The target was a bacterial DUF465 domain-containing protein.

Target sequence: MDEDLIAELEEKLIRLREEHQDMDHAIDRVMAQQPIDFVAVQRMKKRKLQLKDMINKIESEMLPDIIA

Starting binder sequence: SIRSQIEDVVEQARARVRNHPPAEARPDLRIYIEVLEEMLAHLQAMQAAGGGGEGLALAEIAADIRMAREAIRQLRRLLRRLQ

All structures and binding outcomes described here were computed, and none was measured.

In round 1, the binder with p.Glu38Tyr was predicted to fall far short of the starting design, which remained the current lead. Glu38, on the binder's second helix, had formed a salt bridge with target Lys45. The variant could not be placed reliably on the target, so loss of that charge pair was a plausible but unconfirmed cause.

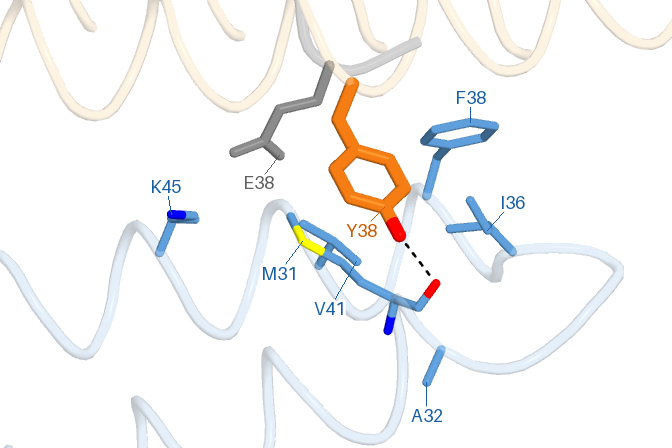
The p.Glu38Tyr site, with the old side chain in gray, the new one in orange, and target Met31, Ala32, Ile36, Phe38, Val41 and Lys45 in blue. Each close-up shows one of several predicted models, with close polar atoms joined by dashes; a bond that most other predictions lack is treated as absent in the text.

With p.Asp28Trp in round 2, predicted affinity improved over the current lead. This second-helix position traded a salt bridge with target Lys46 for packing against Lys46 and Leu49, and binder Gln12 gained a hydrogen bond to Lys46, although some contacts with target Phe38 and Lys46 were lost elsewhere. Covering nonpolar surface with the broad indole ring probably outweighed the lost charge pair. The substitution was carried forward.

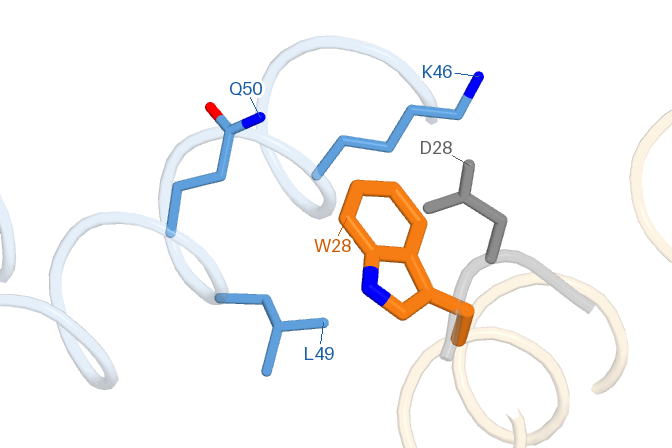
Binder p.Asp28Trp beside target Lys46, Leu49 and Gln50.

The p.Met39Trp variant of round 3 was expected to bind far worse than the current lead and was dropped. Met39, on the binder's second helix, had rested against target Phe38. No dependable complex emerged with tryptophan, whose rigid rings may have been too bulky for that space.

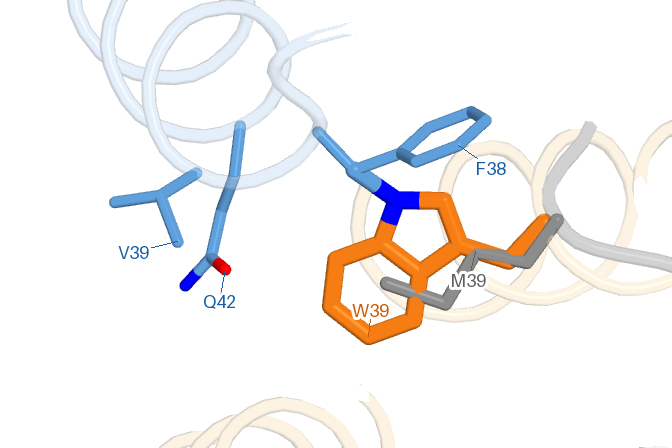
Binder p.Met39Trp with target Phe38, Val39 and Gln42.

In round 4, modelled binding by the p.Val35Thr variant trailed that of the current lead. Binder Val35, on the second helix, had nestled against target Gln42 and Lys45, whereas threonine only grazed them. The two side chains have similar shapes, which suggested that the site needed a nonpolar methyl where threonine has a hydroxyl. Valine stayed.

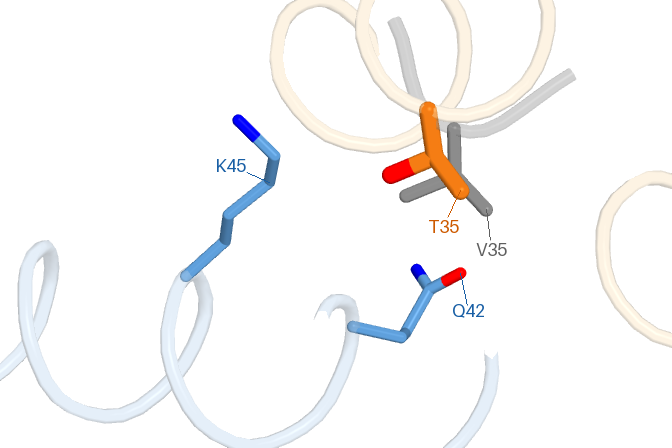
The p.Val35Thr substitution near target Gln42 and Lys45.

The binder with p.Glu34Gln, in round 5, was predicted to underperform the current lead and was set aside. The salt bridge from this second-helix position to target Lys45 became a neutral hydrogen bond. Since glutamine has about the same reach as glutamate, the negative charge itself appeared to matter.

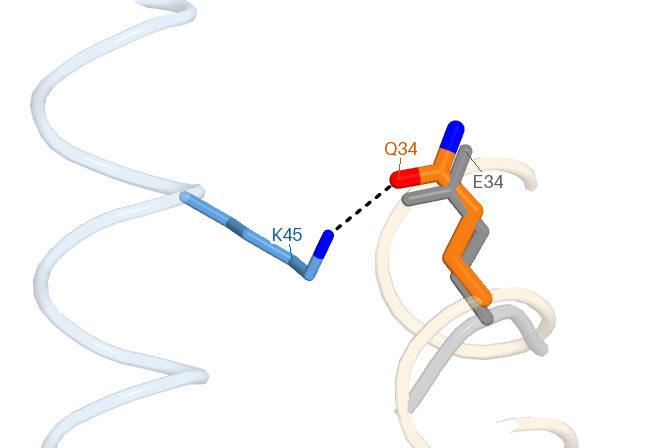
Binder p.Glu34Gln opposite target Lys45.

For p.Tyr32Asp in round 6, computed affinity rose above that of the current lead. Tyr32, on the binder's second helix, had lain against target Gln42 and Lys46; aspartate instead made a hydrogen bond to Gln42 and a salt bridge to Lys46. Binder Gln5 gained hydrogen bonds to the target backbone at Phe38 and Val39, while target Lys46 gained contact with binder Ile31 and lost its bond to binder Gln12. A smaller polar group compatible with the nearby lysine probably suited this spot better than an aromatic ring. Asp32 joined Trp28 in the lead.

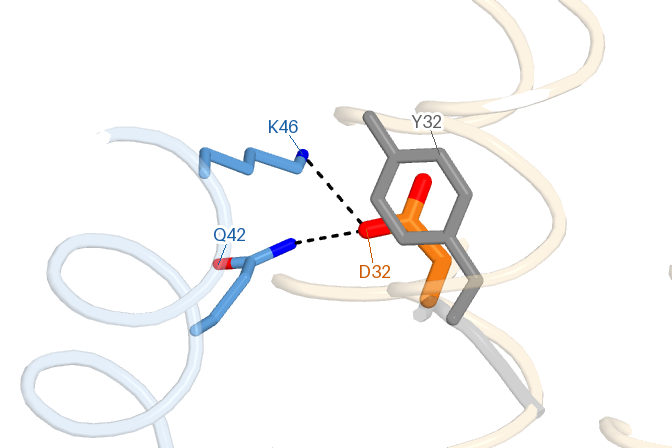
The p.Tyr32Asp site with target Gln42 and Lys46.

In round 7, the p.Pro27Glu variant was expected to bind much more weakly than the current lead and was discarded. Like the proline on the binder's second helix, glutamate touched target Leu49, but it also brought a negative charge close to target Asp53. Binder Trp28 lost contact with target Gln50, while binder Val35 reached target Phe38. Repulsion between the carboxylates was the likeliest cause, perhaps compounded by the loss of proline's rigidity.

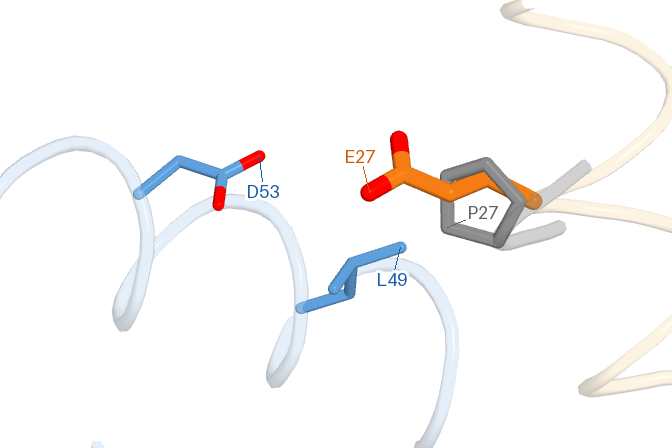
Binder p.Pro27Glu alongside target Leu49 and Asp53.

Predicted binding by the p.Met39Ile variant of round 8 resembled that of the current lead. Isoleucine leaned on target Phe38 as methionine had, suggesting that a medium-sized hydrophobic side chain was sufficient, whether branched or not. The lead kept Met39.

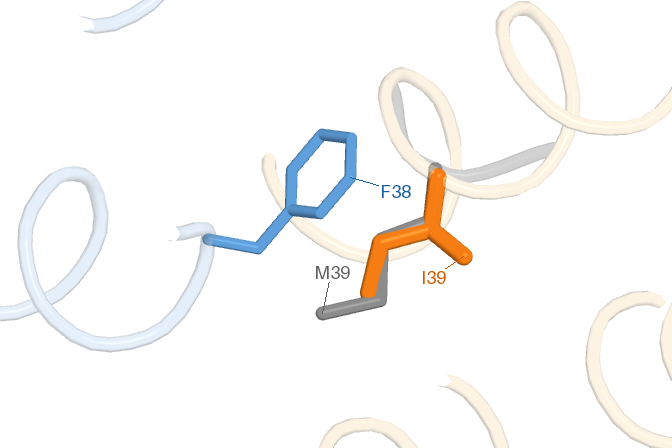
The p.Met39Ile substitution next to target Phe38.

In round 9, the binder with p.Val35Tyr was predicted to underperform the current lead by a wide margin and was not kept. Valine had fitted against target Gln42 and Lys45, but the tyrosine variant had no trustworthy bound arrangement. A large ring in a space suited to valine could have held the helices apart.

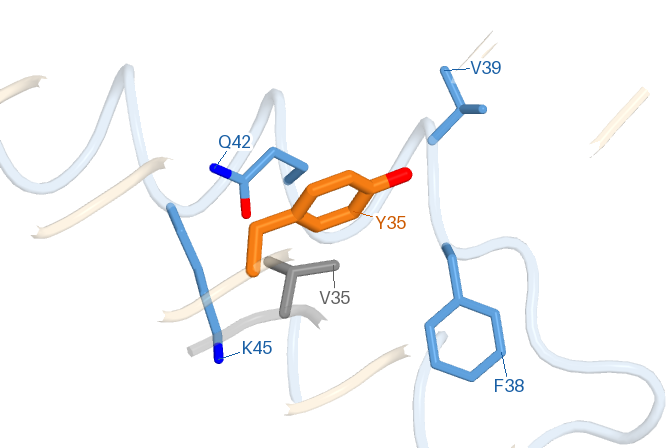
Binder p.Val35Tyr among target Phe38, Val39, Gln42 and Lys45.

Round 10 repeated p.Glu38Tyr, now on the binder carrying Trp28 and Asp32, and predicted affinity diminished versus the current lead. This time the ring settled against target Met31, Phe38 and Lys45, and binder Val35 shifted its contact from target Lys45 to Phe38. The added packing apparently did not repay the lost salt bridge to Lys45, so the binder retained Glu38.

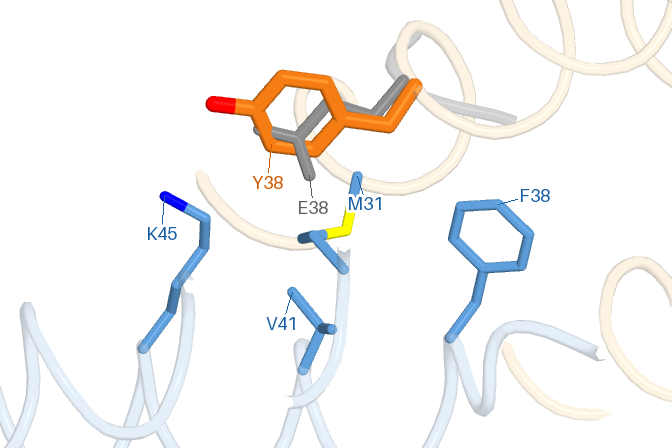
The p.Glu38Tyr site with target Met31, Phe38, Val41 and Lys45.

The p.Ile31Pro variant in round 11 was expected to bind worse than the current lead and was dropped. Ile31, on the binder's second helix, had spanned target Lys45, Lys46 and Leu49, whereas proline reached only the lysines. Binder Pro27 also lost touch with Leu49, and binder Val35 moved from target Lys45 to Phe38 and Val41. Uncovering the leucine probably contributed, and proline, which lacks a backbone amide hydrogen, may have distorted the helix.

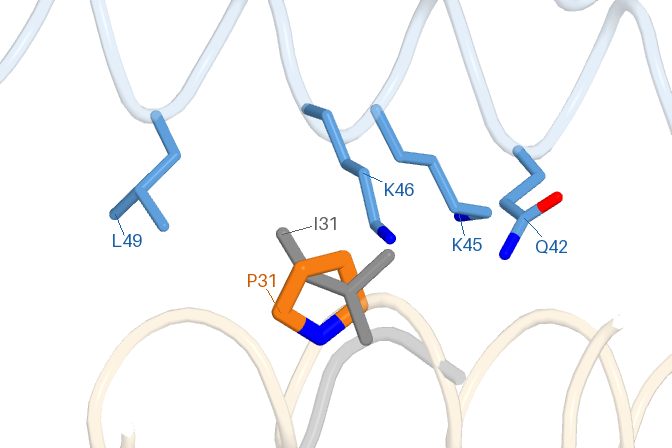
Binder p.Ile31Pro facing target Gln42, Lys45, Lys46 and Leu49.

In round 12, computed binding by the p.Val35Ala variant lagged far behind that of the current lead, which stayed unchanged. The complex was too uncertain for its contacts to be read. Alanine was presumably too short to supply the packing that valine had made with target Gln42 and Lys45.

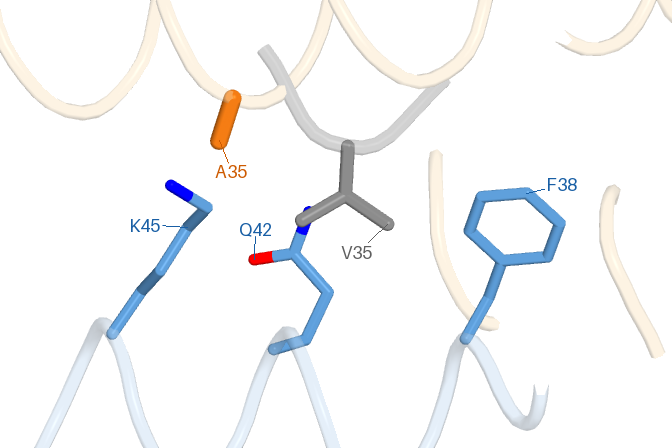
The p.Val35Ala substitution with target Phe38, Gln42 and Lys45.

The binder with p.Arg16Asp, in round 13, was predicted to outbind the current lead. Arg16, on the binder's first helix, had made no lasting contact with the target, whereas aspartate formed a salt bridge with target Lys46. Target Gln42 also gained packing and a backbone hydrogen bond with binder Val9, while its hydrogen bond with binder Gln12 gave way to packing. Reversing the charge likely replaced an unfavorable neighbor of the lysine with an attractive one. The substitution was carried forward.

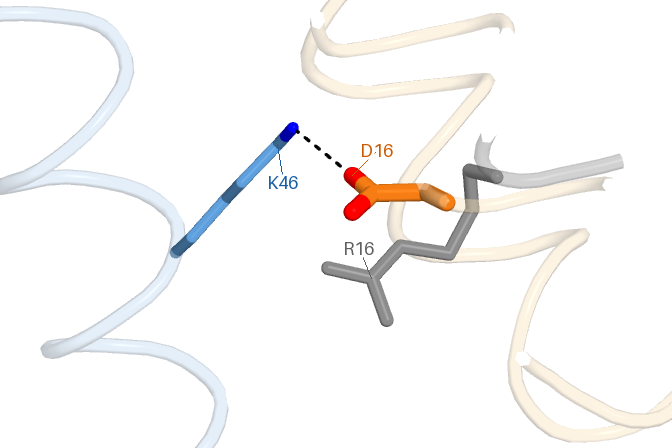
Binder p.Arg16Asp near target Lys46.

With p.Asp8Gln in round 14, predicted affinity held at the level of the current lead. Asp8, on the binder's first helix, had only brushed target Val39, and the longer glutamine made fuller contact with it. That contact seemed to add little, and Asp8 stayed.

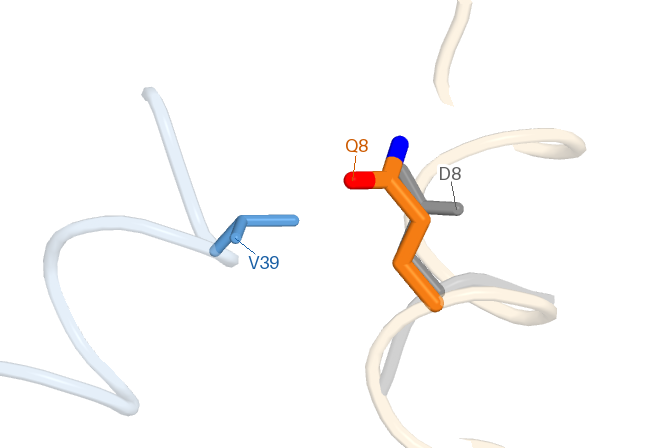
The p.Asp8Gln site beside target Val39.

In round 15, the p.Val35Asn variant was expected to bind far worse than the current lead and was rejected. In this lead, valine sat against target Phe38, Gln42 and Lys45. Asparagine still touched Gln42 and made a hydrogen bond to the backbone of Phe38, but gave up the rest of the packing. That bond probably could not offset both the lost nonpolar contact and the cost of stripping water from an amide.

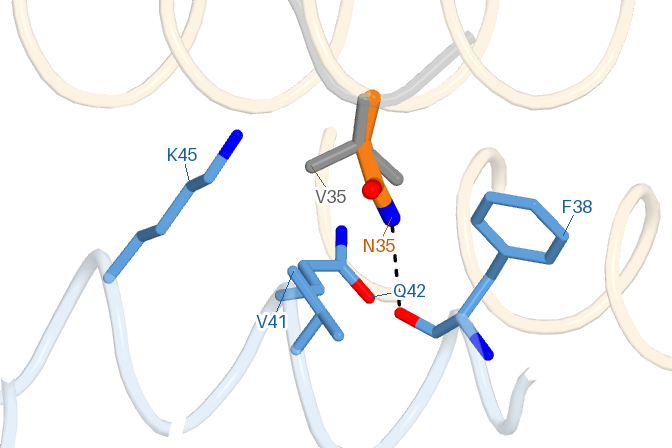
Binder p.Val35Asn among target Phe38, Val41, Gln42 and Lys45.

Modelled binding by the p.Asp32Arg variant of round 16 fell far below that of the current lead. Arginine kept the hydrogen bond to target Gln42 but lost the salt bridge to target Lys46. Binder Val9 also lost its hold on Gln42, and binder Gln5 its bond to the backbone of target Ile36. A long, positive side chain beside the lysine may have repelled it and unsettled the binder's first helix. Asp32 was retained.

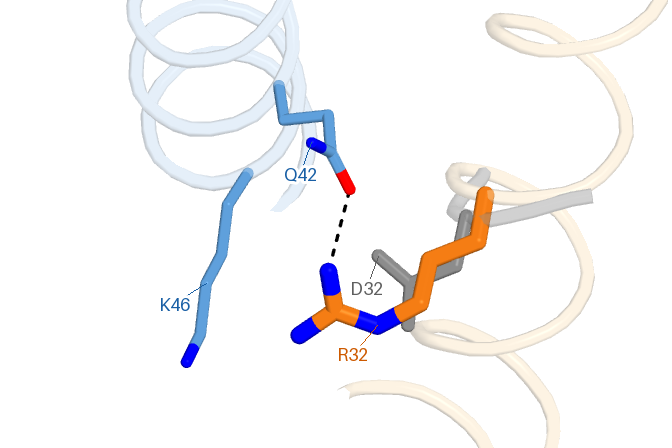
The p.Asp32Arg substitution opposite target Gln42 and Lys46.

In round 17, the binder with p.Gln12Glu matched the current lead in predicted binding and was not adopted. Either side chain at this first-helix position lay against target Gln42. Glutamate formed no salt bridge with target Lys46, which may explain why the added charge brought no benefit.

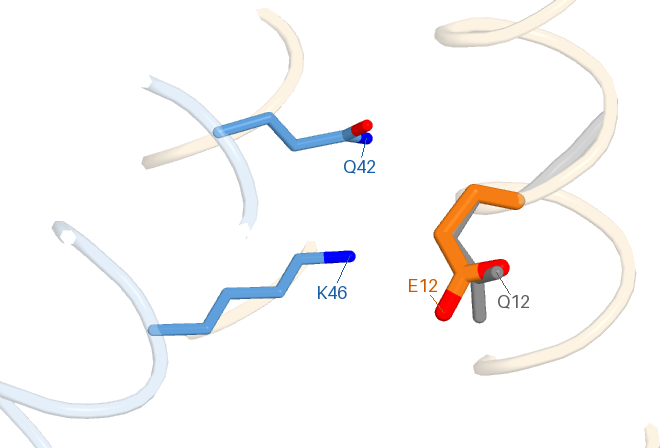
Binder p.Gln12Glu with target Gln42 and Lys46.

For p.Asp32Gln in round 18, computed affinity was about that of the current lead. Glutamine preserved the hydrogen bond to target Gln42 and added packing there, but lacked the salt bridge to target Lys46. The backbone bond from binder Val9 to Gln42 and the contact of binder Trp28 with target Gln50 also disappeared. A negative charge thus seemed dispensable here, possibly because binder Asp16 now paired with the same lysine. The lead kept Asp32.

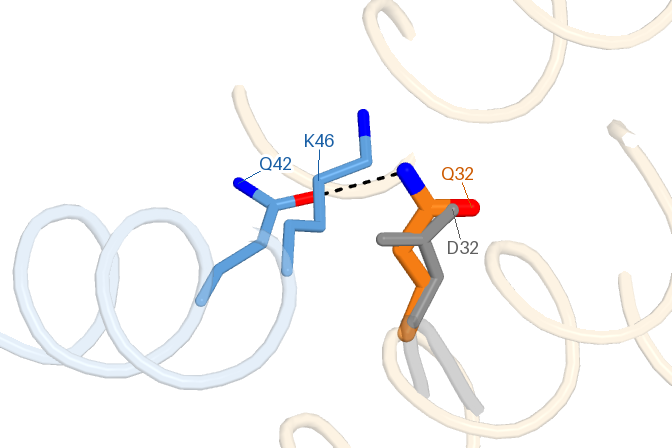
The p.Asp32Gln site near target Gln42 and Lys46.

The p.Asp8Met variant of round 19 was expected to bind about as well as the current lead and was not taken up. Methionine rested on target Val39, which aspartate had hardly reached. As with glutamine at this position, the closer contact appeared to count for little.

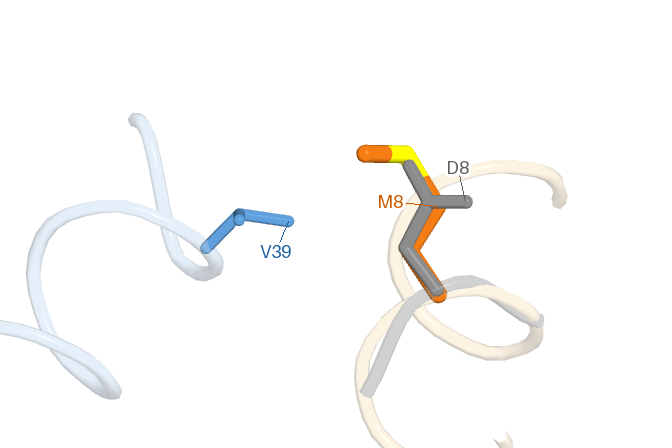
Binder p.Asp8Met next to target Val39.

The best design overall carried p.Arg16Asp/p.Asp28Trp/p.Tyr32Asp. It was predicted to bind far better than the starting design, and its interface was modelled with confidence.

Final binder sequence: SIRSQIEDVVEQARADVRNHPPAEARPWLRIDIEVLEEMLAHLQAMQAAGGGGEGLALAEIAADIRMAREAIRQLRRLLRRLQ

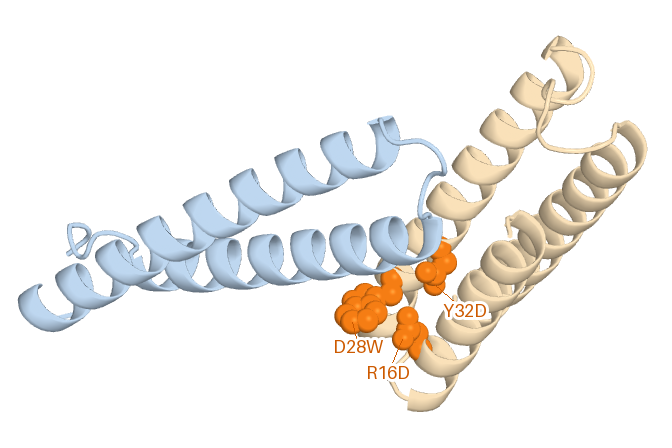
The whole final complex, with the target in pale blue, the binder in pale orange and the side chains of p.Arg16Asp/p.Asp28Trp/p.Tyr32Asp as orange spheres.

Taken together, the predictions favored acidic partners for the target's lysines: binder Glu34 and Glu38 for Lys45, and binder Asp16 and Asp32 for Lys46. Binder position 32 also accepted neutral glutamine, at least with Asp16 present, so its main need appeared to be a hydrogen bond to target Gln42 without a positive charge.

The favored packing used valine at binder position 35, against target Phe38, Gln42 and Lys45, and methionine or isoleucine at position 39, against Phe38. Binder Pro27 and Ile31 covered target Leu49, and binder Trp28 lay across target Lys46 and Gln50. Binder Ile2, Gln5, Val9 and His42 also made contacts but were never varied, while the substitutions tried at positions 8 and 12 made little difference.

On the binder, the predictions argued against an acid at position 27 near target Asp53, proline at 31, arginine at 16 or 32, loss of the charge at 34 or 38, tryptophan at 39, and smaller, bulkier or more polar replacements for Val35.